Designing a minibinder against a DUF1569 domain-containing protein from Flavobacteriaceae

Target sequence: MPYPSIFEVATLAENKKRLDQLTPKTSPLWGKMSSAQMLAHLNKTYDTSRGKIRIEMDPFMHFFIKTFLKKTIVGNKPYPKNAKTNPYYLVTEIKDFEEEKSKLLQNMQWAFEKGSDYFEGRLTRSFGHLTAKEWSNLFQKHLDHHFQQFGV

Starting binder, 77 residues: DREKLKKELLKLFPESSNEENKEKFLRKLDKVFELQDQDLDEEELKKIAKEFIKILSLVNPRYAEIAKRQFDMFNGQ

This is the structural model for those sequences.
């Protein structure tokens, strides 16, 4: 099934509703992250896409991901249910749940407000230029995957 | 730029790597670069990625493990 567009108000509202179901004590159905660490992990994807942080990844990993994984990551198929977290985006530090939740709300709102025209054709470090649909899939699949991981 | 990326990738070989295995990896890498100009489907890319990871393990087993984790994360293996 295709994912809904992050550029639609209904999608933003549903994602906010799912986020509001999380608490600091919500346990994952698989994996070892706390809810705060999961939110920080999601925020890392937004921060990298916004240019606020740079994930230090050697040239080989960028090449490997672009060559072999791009279609899977930005395509319409969901991630595997028990997928392990990408080591380059893994968060192991103690994180403040309310701070990360507030930041994720801001990131989701930011992407929605920028809209599809802003994202269309915009360059990424690891995937080259993405269409607005591919950008939408990148963010929405990642949100959906981890929300499911935490039962929300 | 393929040649610039190839140079950066070569820096990842341990000094103790077997020269024959380095050559095998470089030949495979060249073939993979040629595939980037093709519109391969996901199943073909999975097969090539598994092959590439196997050959990578001959020159850098730690890196091959990292690449395999990335591959498995998105392909359900």
């Amino acid at each position: 099934m295709p994912y809904p567009s992050i550029f639609e108000v209904a999608t933003l509202a549903e994602n906010k509703k799912r986020l509001d179901q999380l608490t600091p004590k919500t346990s994952p159905l698989w994996g070892k992250m706390s809810s705060a660490q999961m939110l920080a992990h999601l925020n890392k994807t937004y921060d990298t896409s916004r240019g606020k942080i740079r994930i230090e990844m050697d040239p080989f990993m960028h090449f490997f991901i672009k060559t072999f994984l791009k279609k899977t990551i930005v395509g319409n198929k969901p991630y595997p249910k028990n997928a392990k977290t990408n080591p380059y985006y893994l968060v192991t530090e103690i994180k403040d749940f309310e701070e990360e939740k507030s930041k994720l709300l801001q990131n989701m709102q930011w992407a929605f407000e920028k809209g599809s025209d802003y994202f269309e054709g915009r360059l990424t470090r690891s995937f080259g230029h993405l269409t607005a649909k591919e950008w939408s899939n990148l963010f929405q699949k990642h949100l959906d995957h981890h929300f499911q991981q935490f039962g929300v | 730029d393929r040649e610039k990326l190839k140079k950066e990738l070569l820096k990842l070989f341990p000094e103790s790597s077997n020269e024959e295995n380095k050559e095998k990896f470089l030949r495979k890498l060249d073939k993979v670069f040629e595939l980037q100009d093709q519109d391969l489907d996901e199943e073909e890319l999975k097969k090539i990625a598994k092959e590439f990871i196997k050959i990578l393990s001959l020159v850098n087993p730690r890196y091959a493990e990292i690449a395999k984790r990335q591959f498995d994360m998105f392909n359900g293996q």

The site was a greasy helical stretch of the target, from P59 to I73, displaying F60, M61, F63, F64 and F68. Beside it lay D58 and a loop carrying K77, Y79 and K84 through Y88. The binder's first three helices covered the phenylalanines, while its fourth crossed M61 and reached the loop. All structures and binding effects here were computed, so experiments could tell a different story.

Each mutant was built on the working design, meaning the best one so far, and compared with it. Mutations always refer to the binder.

The first mutant, F52->L, was expected to leave affinity about the same. From helix 3, the phenylalanine had reached target F60, F64 and F68, whereas leucine kept only F68. Binder L5 and F25 picked up F60 and binder A49 picked up F64, which may have compensated for the smaller side chain. The working design kept F52.

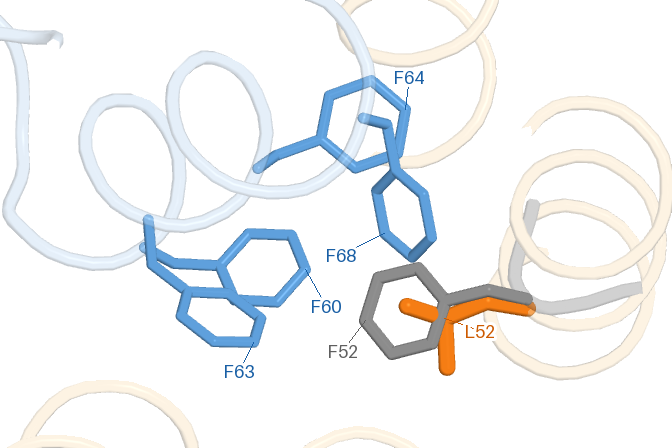
F52->L beside target F60, F63, F64 and F68, with the old side chain in gray, the new one in orange and target residues in blue. Dashes in these pictures mark polar contacts in a single prediction; some don't hold up in repeat predictions, and the text doesn't count them.

I53->F, one position along, was expected to reduce affinity. Both side chains rested against target F64, so the ring found no new partner. Binder F71 gained contact with target F68, but binder F52 lost F64, suggesting that the extra bulk disturbed its neighbor. The isoleucine stayed.

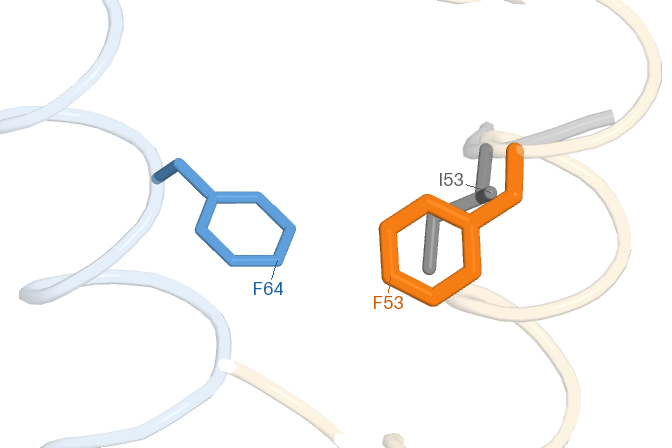
I53->F next to target F64.

For E8->Q/L12->M/E42->N, no real change in affinity was predicted. In helix 1, Q8 only grazed target P59, which the glutamate had lain against, and M12 gave up the leucine's faint contact with target D58 and F60. At the start of helix 3, N42 preserved the hydrogen bond to target T72 but lost the salt bridge to K77. That bridge therefore looked dispensable, at least in this combination. None of the three was kept.

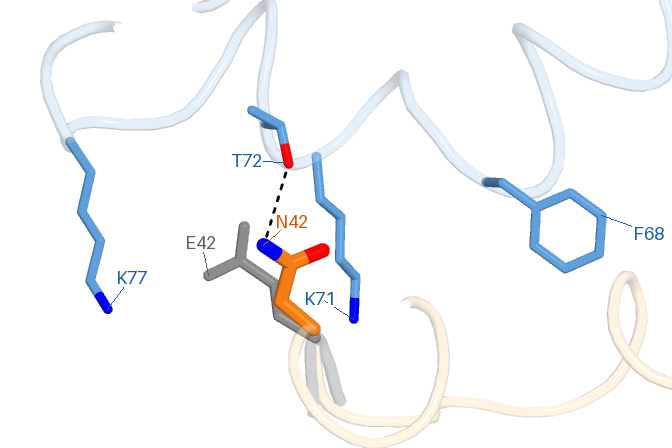
E42->N with target F68, K71, T72 and K77.

D72->Y was also expected to be neutral. This helix 4 aspartate had only brushed target P80, and the tyrosine made no lasting contact at all. A large aromatic side chain presumably had little to offer from a position so peripheral, and it was dropped.

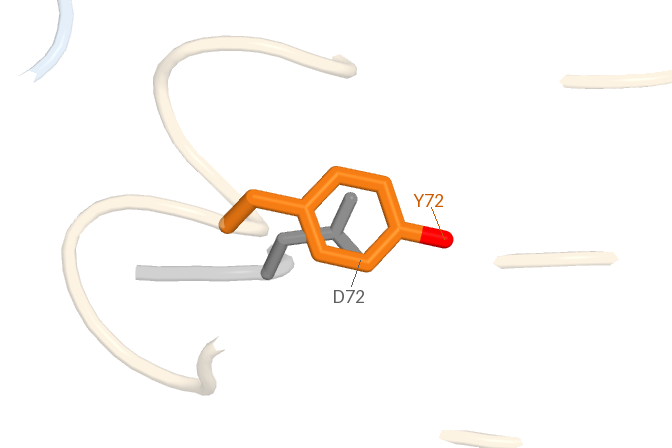
D72->Y, with no target residue near enough to be drawn.

I66->K was expected to enhance affinity greatly. The isoleucine in helix 4 had leaned on target M61, while the lysine made only glancing contact with D58, M61 and Y88. Binder Y63 gained a hydrogen bond to the backbone of target M61, and binder M73 traded target T85 for P87. A positive charge near D58 may have helped, as may a better seating of helix 4, but no salt bridge appeared and the lysine's own contacts did not account for so large a gain. This became the working design.

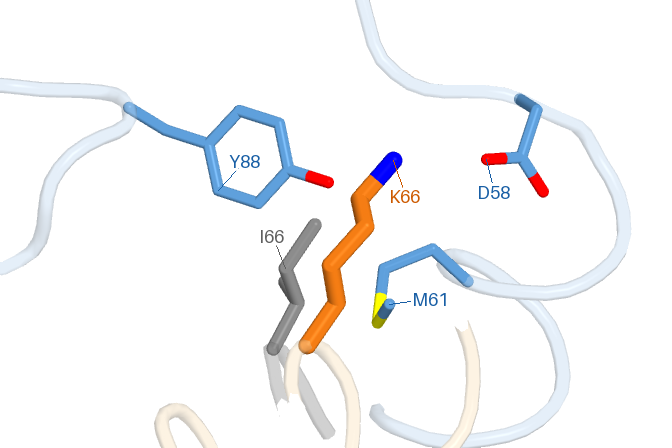
I66->K among target D58, M61 and Y88.

A large reduction in affinity was predicted for L5->V/E42->P/I48->H. The shorter V5 held target F63 but lost P59. Proline at 42 touched target T72, K77 and P80, yet could not make the glutamate's hydrogen bond to T72. H48 still met target F68, putting a more polar ring against a hydrophobic partner. Farther off, binder Y63 lost its bond to the target M61 backbone and binder Q70 its bond to N86. No single mutation could be blamed, and all were discarded.

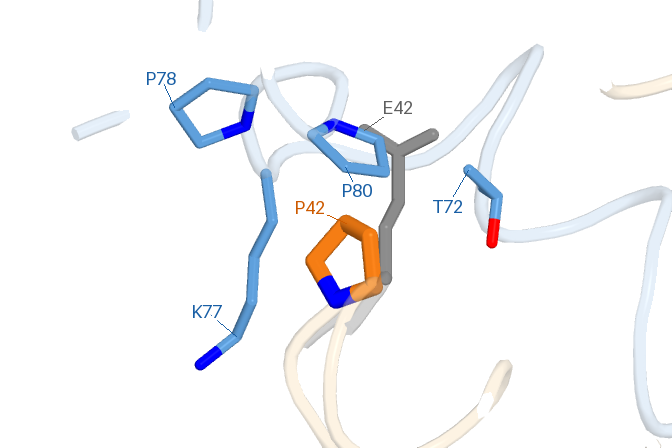
E42->P with target T72, K77, P78 and P80, the old binder laid onto the new pose.

Q36->F/E43->P/Y63->W was expected to lower affinity. In helix 2, F36 exchanged a hydrogen bond to target T67 for nonpolar contact with T67 and F63. P43 lost the glutamate's slight touch on target K77. In helix 4, W63 still covered target D58, F60 and M61, but without the tyrosine's hydrogen bonds to D58 and the M61 backbone. Added aromatic surface apparently did not repay the lost polar pairings, though the proline may also have contributed. The working design was unchanged.

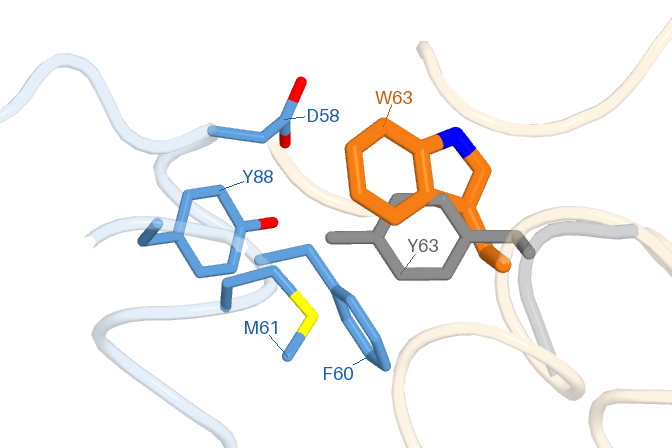
Y63->W against target D58, F60, M61 and Y88.

With M73->K, affinity was expected to fall sharply. The methionine, late in helix 4, had lain along target K84, N86 and P87, and lysine retained only P87. The hydrogen bonds from binder E42 to target T72 and from binder Q70 to target N86 disappeared too. A positive charge was plausibly unwelcome on this loop, close to the target's own K84, and the mutation was rejected.

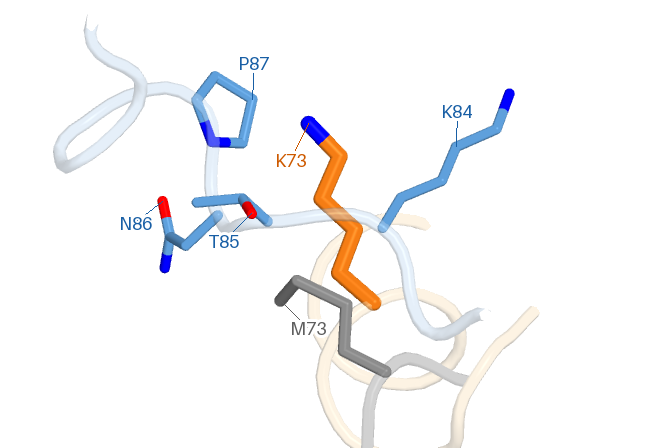
M73->K beside target K84, T85, N86 and P87.

E42->R was likewise expected to reduce affinity greatly. The glutamate had sat against target K71 and T72 and hydrogen bonded to the latter. The mutant could not be placed on the target with confidence, so its contacts were unknown. Repulsion from target K71 and K77 was a reasonable guess, and would fit the earlier tolerance of uncharged asparagine. E42 remained.

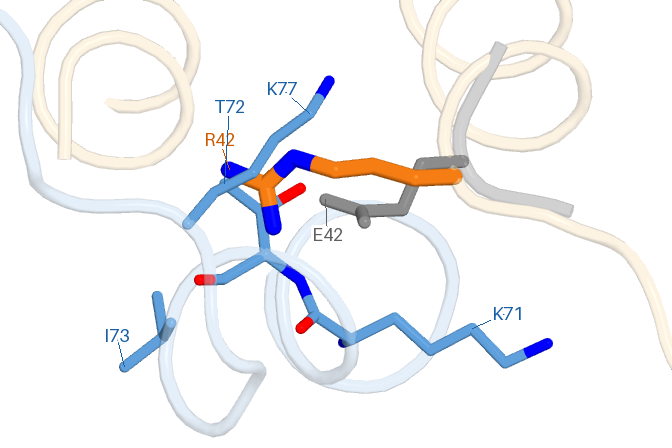
E42->R near target K71, T72, I73 and K77, with the mutant laid onto the earlier design's pose.

Q70->D carried a large predicted reduction in affinity. From helix 4, the glutamine had hydrogen bonded to target N86 and rested on Y88. Aspartate merely skimmed target M61, I65, L69 and N86, while binder Y63 lost its bond to the M61 backbone and binder M73 lost target P87. It was probably too short to pair with N86, and its charge a poor match for the greasy residues nearby. It was not kept.

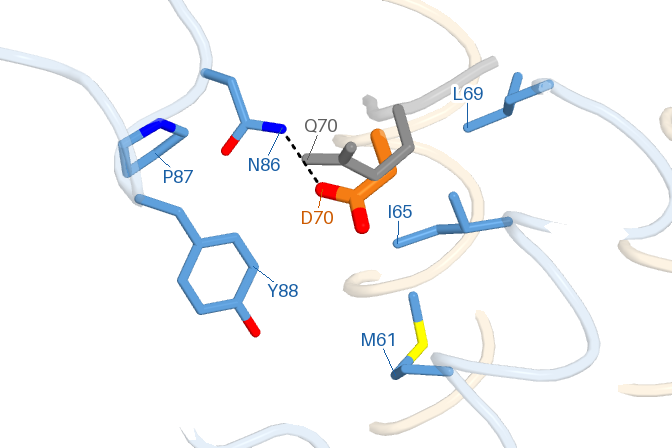
Q70->D surrounded by target M61, I65, L69, N86, P87 and Y88.

L9->F/D41->S/F74->Y was expected to enhance affinity. In helix 1, F9 reached target F63 as well as the leucine's partner F60, while binder L5 withdrew from target P59 and F63. The loop residue S41 just grazed target K71, as the aspartate had. At the end of helix 4, Y74 preserved the phenylalanine's contacts with target L69, I73 and Y79. Binder Q70 also gained target M61, although binder E42 lost its bond to T72. Fuller aromatic packing by F9 was one possible explanation, but no mutation was tested alone. All three entered the working design.

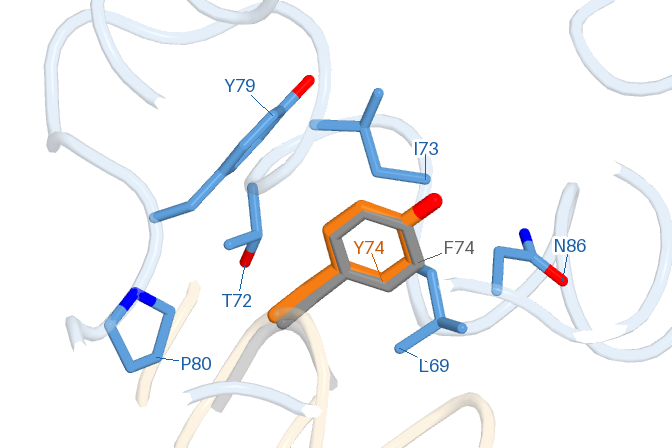
F74->Y with target L69, T72, I73, Y79, P80 and N86.

Q70->I was expected to reduce affinity. Isoleucine kept the glutamine's contacts with target M61 and Y88 and added I65 and P87, but it could not hydrogen bond to N86. Binder M73 also lost target P87. The broader hydrophobic contact seemed a poor exchange for that bond, so the glutamine stayed.

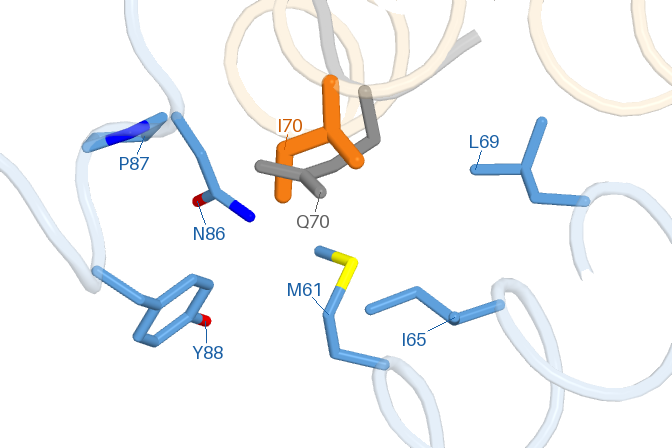
Q70->I among target M61, I65, L69, N86, P87 and Y88.

For Q70->H, the expected reduction in affinity was large. Histidine touched the same target residues as isoleucine had and, despite its polar ring, also made no bond to N86. Binder K66 formed a salt bridge with target D58, but binder Y63 lost its hold on M61, backbone bond included. The missing N86 bond was common to aspartate, isoleucine and histidine, which suggested that glutamine's reach and amide both mattered. Q70 was again retained.

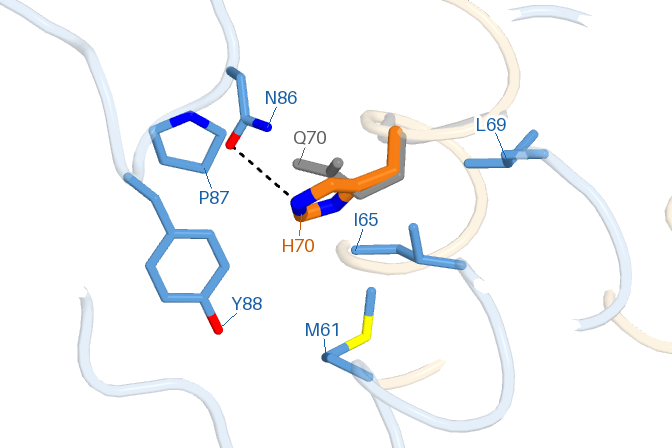
Q70->H facing target M61, I65, L69, N86, P87 and Y88.

M73->I was expected to enhance affinity. Of the methionine's partners, target K84, N86 and P87, isoleucine kept just N86, and binder E42 regained its hydrogen bond to target T72. The reduced contact did not explain the gain, though a compact, uncharged side chain may have fitted the loop more easily. It also suggested that lysine's trouble here had been its charge more than its lost contacts. The working design took on this mutation.

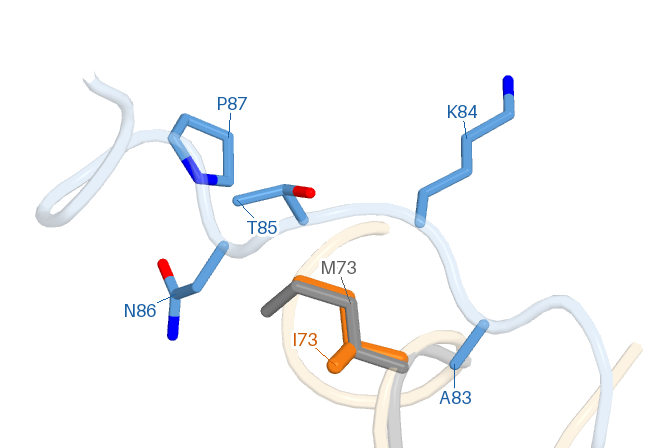
M73->I next to target A83, K84, T85, N86 and P87.

A49->M/F71->K/Y74->W was expected to reduce affinity severely. The binding pose shifted, with M49 in helix 3 meeting target F60 and F64 instead of the alanine's F68. In helix 4, the new lysine only brushed target M61, where the phenylalanine had lightly touched F64 and L69. Binder Y74 had by now acquired a hydrogen bond to target N86; tryptophan lost it, left target I73 and Y79, and lay against M61, I65, L69, N86 and P87. The bonds from binder Q36 to target T67 and from binder L40 to target K71 also broke. Extra bulk may have displaced the binder, but the causes could not be separated, and the set was discarded.

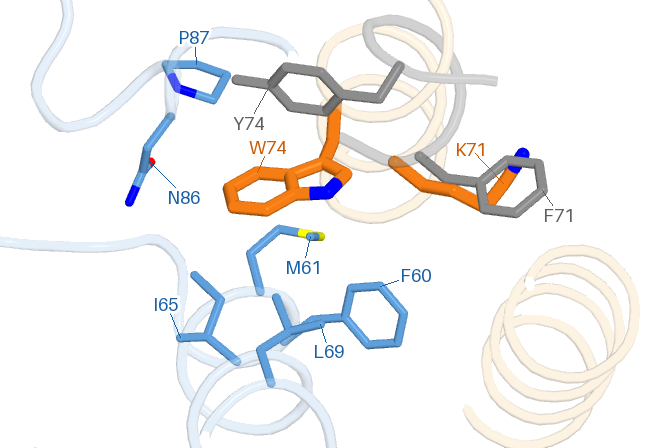
Y74->W and F71->K with target F60, M61, I65, L69, N86 and P87, the old binder laid onto the new pose.

Y74->S brought a steep drop in expected affinity. Serine kept contact with target L69 but lost I73, Y79 and the hydrogen bond to N86. A hydroxyl alone was evidently no substitute, most likely because the ring was needed both to fill the space and to carry that hydroxyl to its partner. The tyrosine stayed.

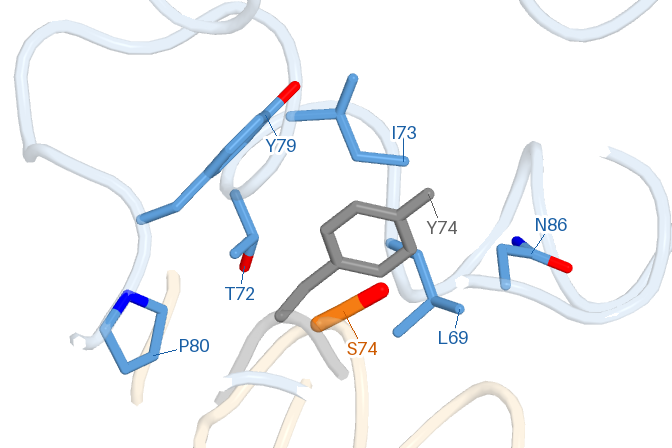
Y74->S with target L69, T72, I73, Y79, P80 and N86.

The best design overall carried L9->F/D41->S/I66->K/M73->I/F74->Y. It had a confidently modelled interface and was expected to bind far more tightly than the starting binder.

Final binder: DREKLKKEFLKLFPESSNEENKEKFLRKLDKVFELQDQDLSEEELKKIAKEFIKILSLVNPRYAEKAKRQFDIYNGQ

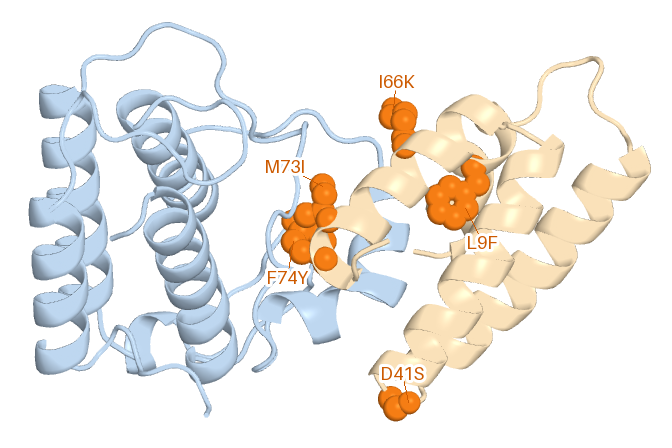
The final complex, with the target in pale blue, the binder in pale orange and the side chains that differ from the start as orange spheres.

For this target, the predictions favored a well-fitted hydrophobic core over its F60, F63, F64 and F68. The binder supplied that with F9, L12, L29, V32, F33, I48, A49, F52, I53, L56 and A67. Leucine was tolerated at 52, but a larger ring at 53 was disfavored.

Around that core, the favored designs kept specific polar pairings: binder Q36 with target T67, binder D39 and the L40 backbone with target K71, and binder E42 with target T72. On helix 4 they kept Y63 for target D58 and the M61 backbone, and Q70 for target N86. The predictions also preferred lysine at 66, a compact hydrophobe at 73, and a tyrosine-sized ring at 74 against target L69, I73 and Y79. They argued against positive charge at binder positions 42 and 73, a small side chain at 74, and giving up Q70's hydrogen bond, even in return for more hydrophobic contact.